The starting design is a helical minibinder of 64 residues that has no well-defined resting place on its target, the sHSP domain of small heat shock protein 21 from Candida albicans. All structures and outcomes here come from computed predictions of the interface, not from measurements.

Target: KYFVGFDDNVKTTEESDKYVVSYDQENLSPDEVNVDFDKQENELIITVTQETEKDGTKKSSTFHSNLKFEKPVNFDDISAEIGEQGVQVTLPKVHADHEKIVNIPIS

Starting binder: DRLRRILARIFFREAFLLIYRISRRLRKEYGFSEEEVRRVERILVQIAERLWERLAEVYDALQQ

The two are predicted to dock like this:
């Protein structure tokens, strides 16, 4: 399962225990990327800001995406990694596991 | 210019967080549709980009 509204460079994959969001851009530097999470709205915010020189002039370009998830995300365990292919954000779900039966030992 | 890149990164993060909060208020308090909000977001992004260009010009001048 995945959310609607992403462009070709942003992909979201839903697994049983997590969401995985990928933004594909080669040679992306960590200091060009911001990943923020809105705990109240259960929403991921990705901002990519790049400065380039073109014809001797410095220019800034930016990419911005907001991604709202249906199931609650465990925001304490969100991770982001940047590699040669881009940035990948892993968002574990808060598992409302079926209640576990625990054994109470008798002493 | 490392400092210049750092300032740009901070500026755009704060700008987009502000735009994000504005967009949510437009939807929730003013009843804007998703299409209307996206149009406003595009305008606000352009404003932020142009504002950074002006700030960066001043920064570059101060480095001389």
């Amino acid at each position: 399962k995945y959310f609607v509204g992403f462009d070709d460079n942003v992909k979201t994959t839903e697994e049983s225990d997590k969401y995985v969001v990928s933004y594909d851009q080669e040679n992306l530097s960590p200091d060009e990327v911001n990943v923020d999470f809105d705990k109240q709205e259960n929403e991921l915010i990705i901002t990519v800001t790049q400065e380039t020189e073109k014809d001797g002039t410095k220019k800034s370009s930016t990419f911005h995406s907001n991604l709202k998830f249906e199931k609650p995300v465990n925001f304490d365990d969100i991770s982001a990694e940047i590699g040669e292919q881009g940035v990948q954000v892993t968002l574990p779900k808060v598992h409302a596991d079926h209640e576990k039966i625990v054994n109470i030992p008798i002493s | 210019d490392r400092l210049r890149r750092i300032l740009a990164r901070i500026f755009f993060r704060e700008a987009f967080l502000l735009i994000y909060r504005i967009s949510r208020r437009l939807r929730k308090e003013y009843g804007f549709s998703e299409e209307e909000v996206r149009r406003v977001e595009r305008i606000l992004v352009q404003i932020a980009e142009r504002l950074w260009e002006r700030l960066a010009e001043v920064y570059d001048a101060l480095q001389q």

The first mutant swaps the binder's Ala8 to Lys, Arg9 to Gln and Arg13 to His, and performs about the same as the start in silico. All three positions lie on helix 1. Neither version docks reliably, so there are no contacts to compare, and the starting design stays.

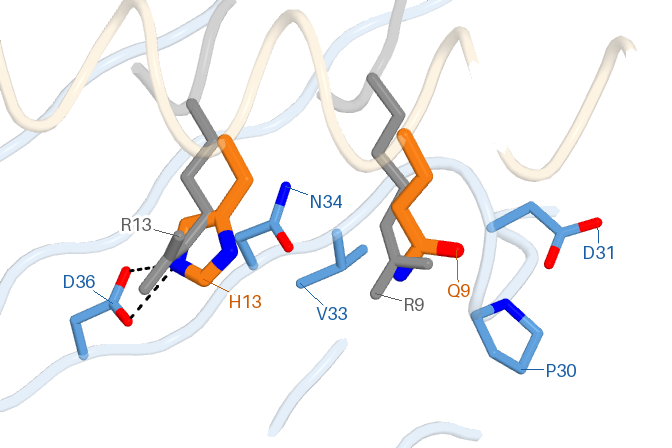
Arg9 to Gln and Arg13 to His, with old side chains gray, new ones orange, and target residues including Asp31, Asn34 and Asp36 blue. Dashes in these pictures mark polar contacts in a single prediction; a bond that most other predictions lack is treated as absent in the text.

Swapping Ala8 to Met and Lys28 to Asp gives a mutant that outperforms the start. The binder now takes a definite position, with Met8 against the target's Gln50, Glu51 and Ser60. Asp28, further along helix 1, makes no lasting contact. Methionine's longer reach may help, but the swaps are not tested separately. Both are carried forward.

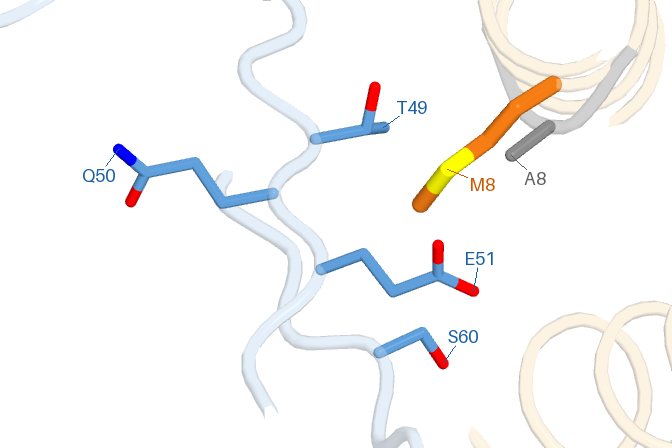
Ala8 to Met, with target Thr49, Gln50, Glu51 and Ser60.

A mutant combining Arg5 to Asn, Arg13 to Leu and Phe16 to Tyr underperforms the best design so far. The arginines had formed salt bridges with target Asp31 and Asp36, respectively, while Phe16 lay against target Thr47, Thr62 and His64. The binder no longer docks reliably. Lost charge pairing is a plausible cause, though the tyrosine may contribute.

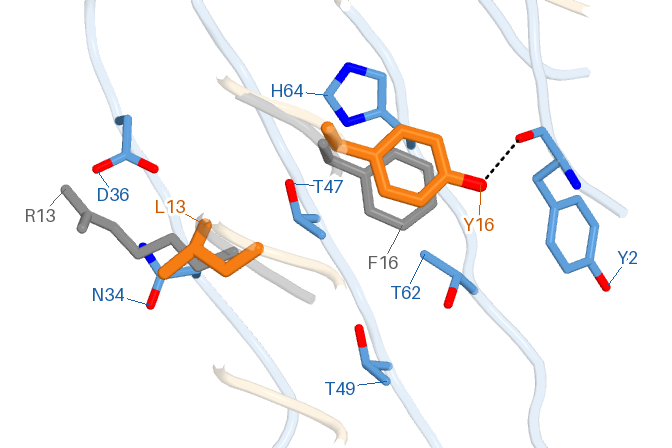
Phe16 to Tyr and Arg13 to Leu, with target Asp36, Thr47, Thr62 and His64.

With Phe12 to His alone, the mutant outperforms the best design so far and replaces it. Phenylalanine had touched target Thr49, Ser60 and Thr62, and histidine keeps only Thr49. On helix 2, however, binder Glu49 now meets target Ser60 and Ser61, and binder Glu53 meets target Lys59. A smaller, polar ring may suit this hydroxyl-rich patch and let the second helix settle closer.

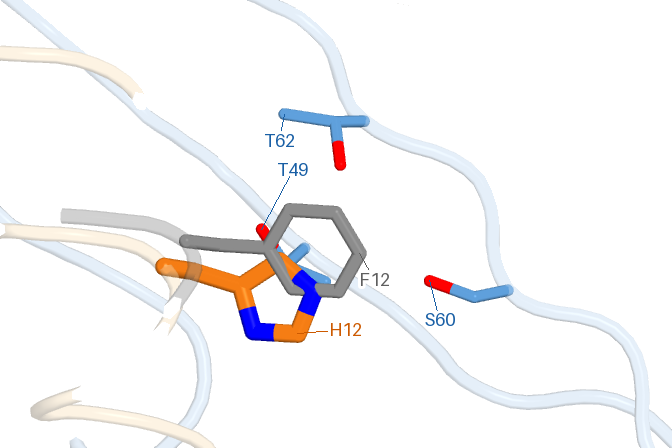
Phe12 to His, with target Thr49, Ser60 and Thr62.

Next come Glu14 to Arg, Ile47 to Arg and Glu49 to Asp, which together outperform the best design so far in silico. Neither arginine holds a contact with the target. Asp49 keeps the glutamate's hydrogen bonds to target Thr62 and adds one to target Ser60, which now also bonds to binder His12. Meanwhile, Met8 leaves target Thr49 and Gln50, and binder Asp60 loses its salt bridge to target Lys58. The shorter acid may fit better, or the added positive charge may suit this acidic site. All three swaps are kept.

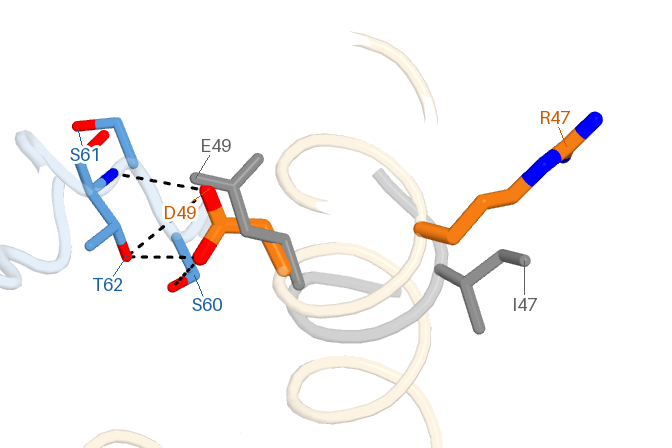
Glu49 to Asp and Ile47 to Arg, with target Ser60, Ser61 and Thr62.

The mutant with Met8 to Arg, Tyr20 to Arg and Ser23 to Ile underperforms the best design so far. Tyr20 had rested on target Ile45 and Asn66 while hydrogen bonding to Asp38 and Glu43. Arg20 forms salt bridges with those acids, Arg8 pairs with target Glu51, and position 23 stays out of contact. Binder Leu17 loses its hold on target Asp36. New salt bridges evidently do not guarantee a better predicted interface.

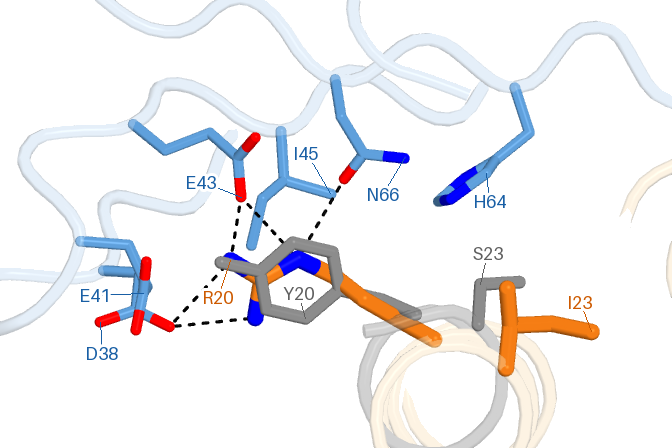
Tyr20 to Arg and Ser23 to Ile, with target Asp38, Glu43, Ile45 and Asn66.

Met8 to Leu, as a single swap, underperforms. Leucine keeps the contact with target Glu51 and adds Thr49, but the salt bridge from binder Arg5 to target Asp31 disappears, as does the hydrogen bond from binder His12 to target Ser60. The branched side chain may seat helix 1 less well than flexible methionine.

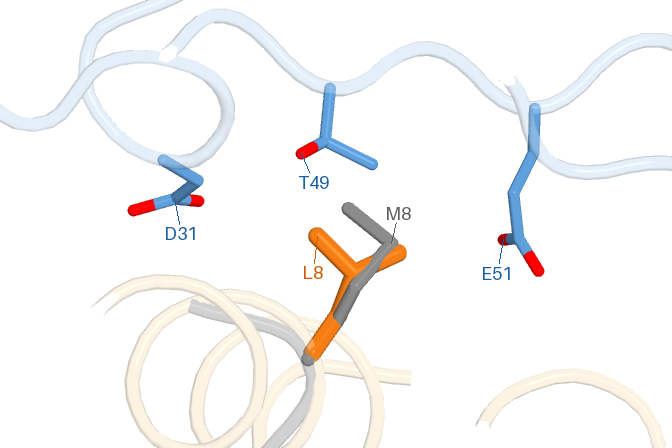
Met8 to Leu, with target Asp31, Thr49 and Glu51.

When Tyr20 is swapped to Lys, the mutant underperforms the best design so far by a wide margin. Lysine pairs with target Glu43 and touches Ile45, but gives up Asp38 and Asn66. One helical turn away, binder Phe16 slips off target Thr47 and Thr62. This suggests that tyrosine's broad ring and hydroxyl provide a fit that a slender, charged chain cannot, even beside acidic residues.

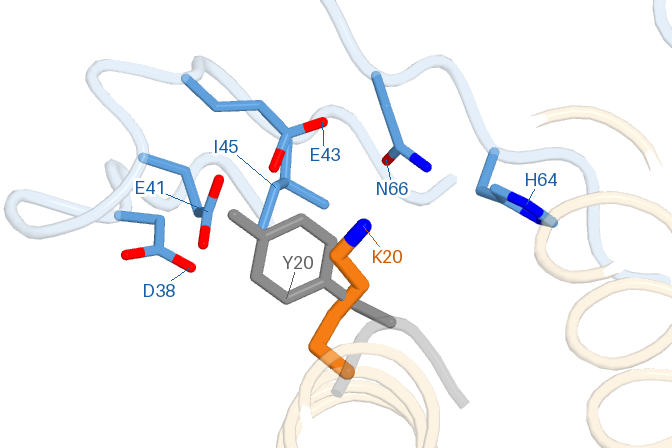
Tyr20 to Lys, with target Asp38, Glu43, Ile45 and Asn66.

Arg13 to Lys, Phe16 to His and Tyr20 to Gln together underperform in silico. Lys13 preserves the salt bridge to target Asp36, but His16 retains only target Thr47, and Gln20 only target Ile45. The binder shifts, and its Arg5 and Arg9 no longer lie against target Asp31. Shrinking both aromatic residues probably removes useful packing, although no swap is isolated.

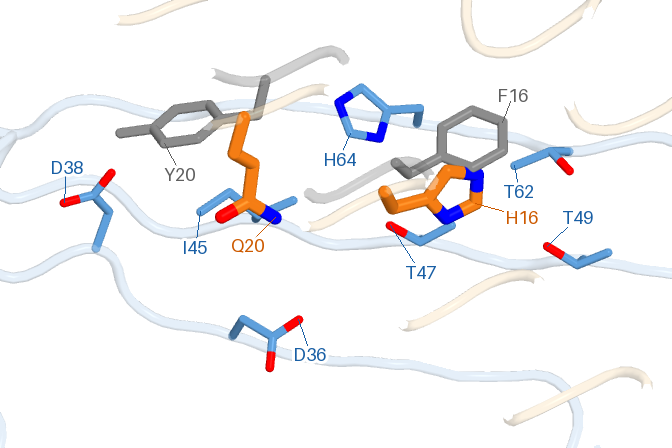
Tyr20 to Gln and Phe16 to His, with target Asp38, Ile45, Thr47 and Thr62.

On helix 2, Glu41 to Gln and Arg42 to Gln leave the mutant level with the best design so far, and are not kept. Binder Glu41 had only grazed target His64 and Asn66, and its replacement rests on His64. Position 42 has no stable partner in either form. Both appear peripheral to the interface.

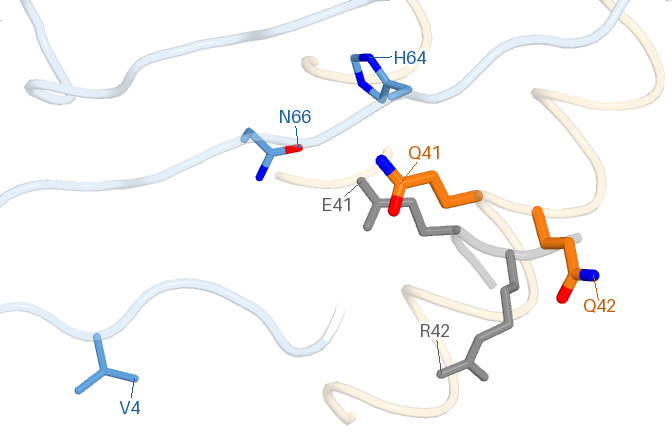
Binder swaps Glu41 to Gln and Arg42 to Gln, with target Val4, His64 and Asn66.

A mutant carrying Leu17 to Trp, Asp49 to Gln and Trp52 to Asn greatly underperforms. Leu17 had fitted against target Asp36 and Ile45, Asp49 had bonded to target Ser60 and Thr62, and Trp52 to target Glu51. No dependable docking remains. Crowding at position 17 and lost hydrogen bonds from helix 2 are both possible causes.

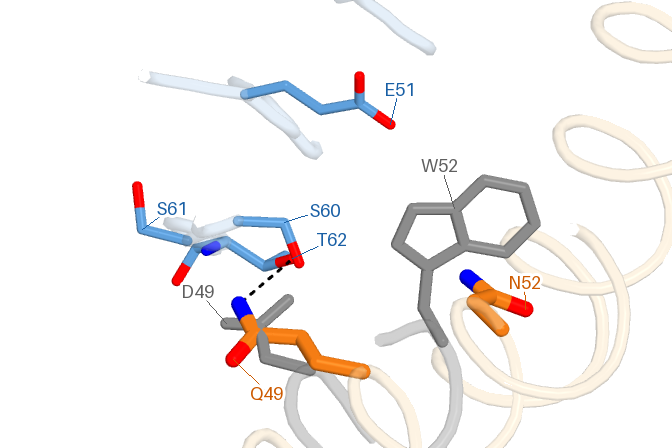
Asp49 to Gln and Trp52 to Asn, with target Glu51, Ser60, Ser61 and Thr62.

Met8 to Arg by itself roughly matches the best design so far, so methionine stays. Arginine still lies against target Glu51 and adds a salt bridge to it, perhaps offsetting the loss of the bond between binder His12 and target Ser60. Since this swap is neutral alone, the earlier mutant containing it more likely suffered from replacing Tyr20, though Ile23 is not ruled out.

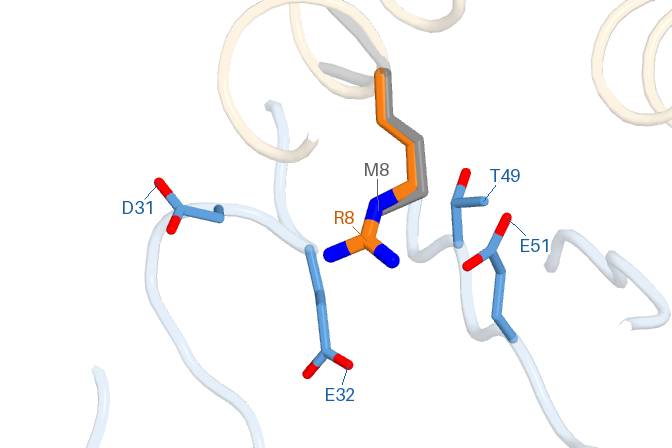
Met8 to Arg, with target Asp31, Glu32, Thr49 and Glu51.

With Arg13 to Ser, Arg24 to Tyr and Glu53 to His, the mutant underperforms heavily in silico. Arg13 had paired with target Asp36, Arg24 with target Asp38 and Glu41, and Glu53 had bonded to the backbone of target Ser60. The binder loses its defined position, plausibly because both helices give up polar anchors at once.

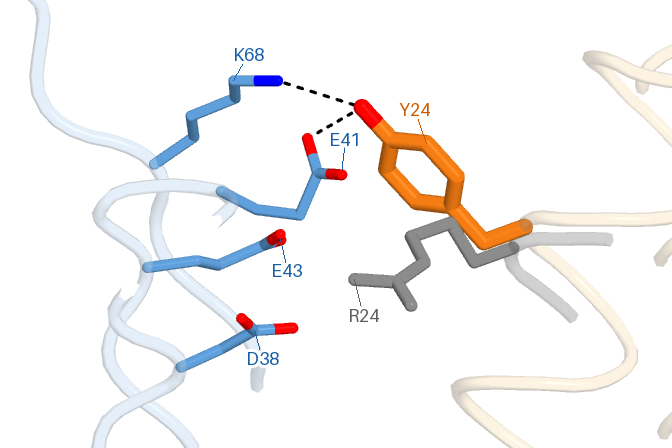
Arg24 to Tyr, with target Asp38, Glu41, Glu43 and Lys68.

The combination of His12 to Phe, Phe16 to Tyr and Asp49 to Gln underperforms the best design so far. Tyr16 keeps the ring's contacts and adds a hydrogen bond to target Thr62. However, Phe12 cannot make histidine's bond to target Ser60, and Gln49 holds only target Thr62. Binder Arg50 and Trp52 also lose their hydrogen bonds to the target, suggesting that helix 2 sits less snugly.

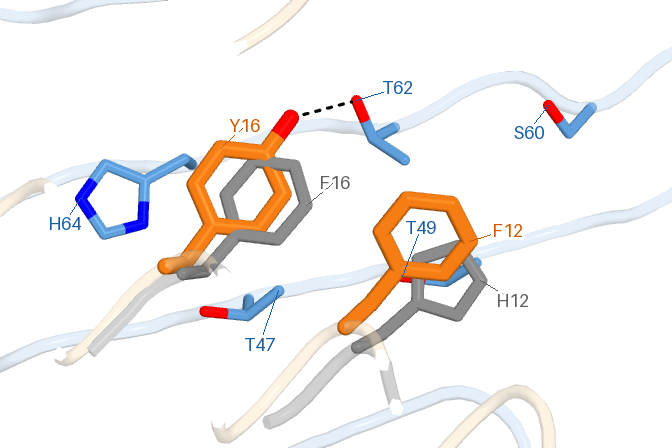
Phe16 to Tyr and His12 to Phe, with target Thr47, Thr49, Ser60 and Thr62.

Pairing Met8 to Leu with Val58 to Ile yields a mutant that underperforms. Leu8 again touches target Thr49 and Glu51, while position 58 on helix 2 has no regular contact before or after. The contacts do not explain the drop, but it agrees with the result for leucine alone.

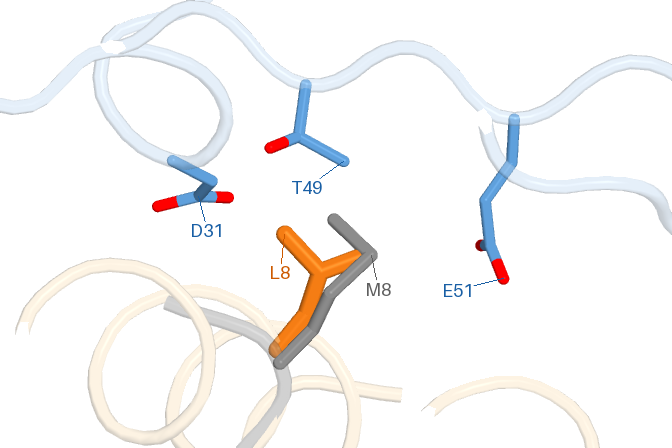
Met8 to Leu, shown with the target's Asp31, Thr49 and Glu51.

The single swap Glu53 to Gln underperforms the best design so far in silico. Glutamine stays against target Lys59 but loses the hydrogen bond to the Ser60 backbone. Binder Asp49 also lets go of target Ser61 and the Thr62 backbone, and binder His12 of target Ser60. Since the two side chains are similar in size, the carboxylate's charge and stronger hydrogen bond acceptance probably matter here.

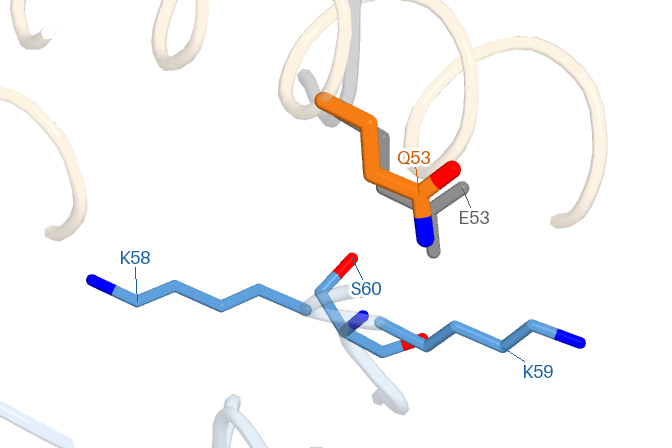
Glu53 to Gln, with target Lys58, Lys59 and Ser60.

The best design overall carries Ala8 to Met, Phe12 to His, Glu14 to Arg, Lys28 to Asp, Ile47 to Arg and Glu49 to Asp. It far outperforms the start in silico, and its interface is predicted with moderate confidence.

Final binder: DRLRRILMRIFHRRAFLLIYRISRRLRDEYGFSEEEVRRVERILVQRADRLWERLAEVYDALQQ

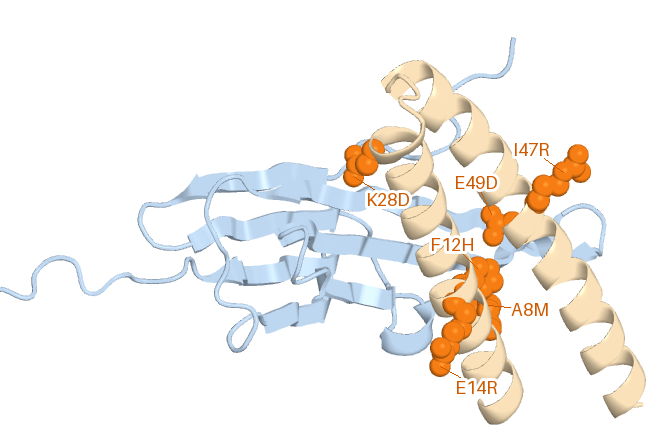
The final complex, with the target pale blue, the binder pale orange and side chains that differ from the start as orange spheres.

Against this target, the predictions favor a first helix that combines positive charge with close packing. Binder Arg5, Arg13 and Arg24 pair with the target's acids at Asp31, Asp36, Asp38 and Glu41, while binder Arg9 bonds to target Val33 and Asn34. Binder Phe16, Leu17 and Tyr20 cover the strand surface around target Ile45, Thr47 and Thr62, with the clearest evidence for tyrosine at 20. Position 12 does better with histidine than phenylalanine, and position 8 with a long, flexible methionine or arginine than with leucine.

On the second helix, the predictions favor carboxylates, Asp49 and Glu53, along the target strand from Lys59 to Thr62, with binder Trp52 bonding to target Glu51. They disfavor neutralizing position 53, trading the ring at 20 for a positive charge, and combinations that remove the interface arginines or put glutamine at 49.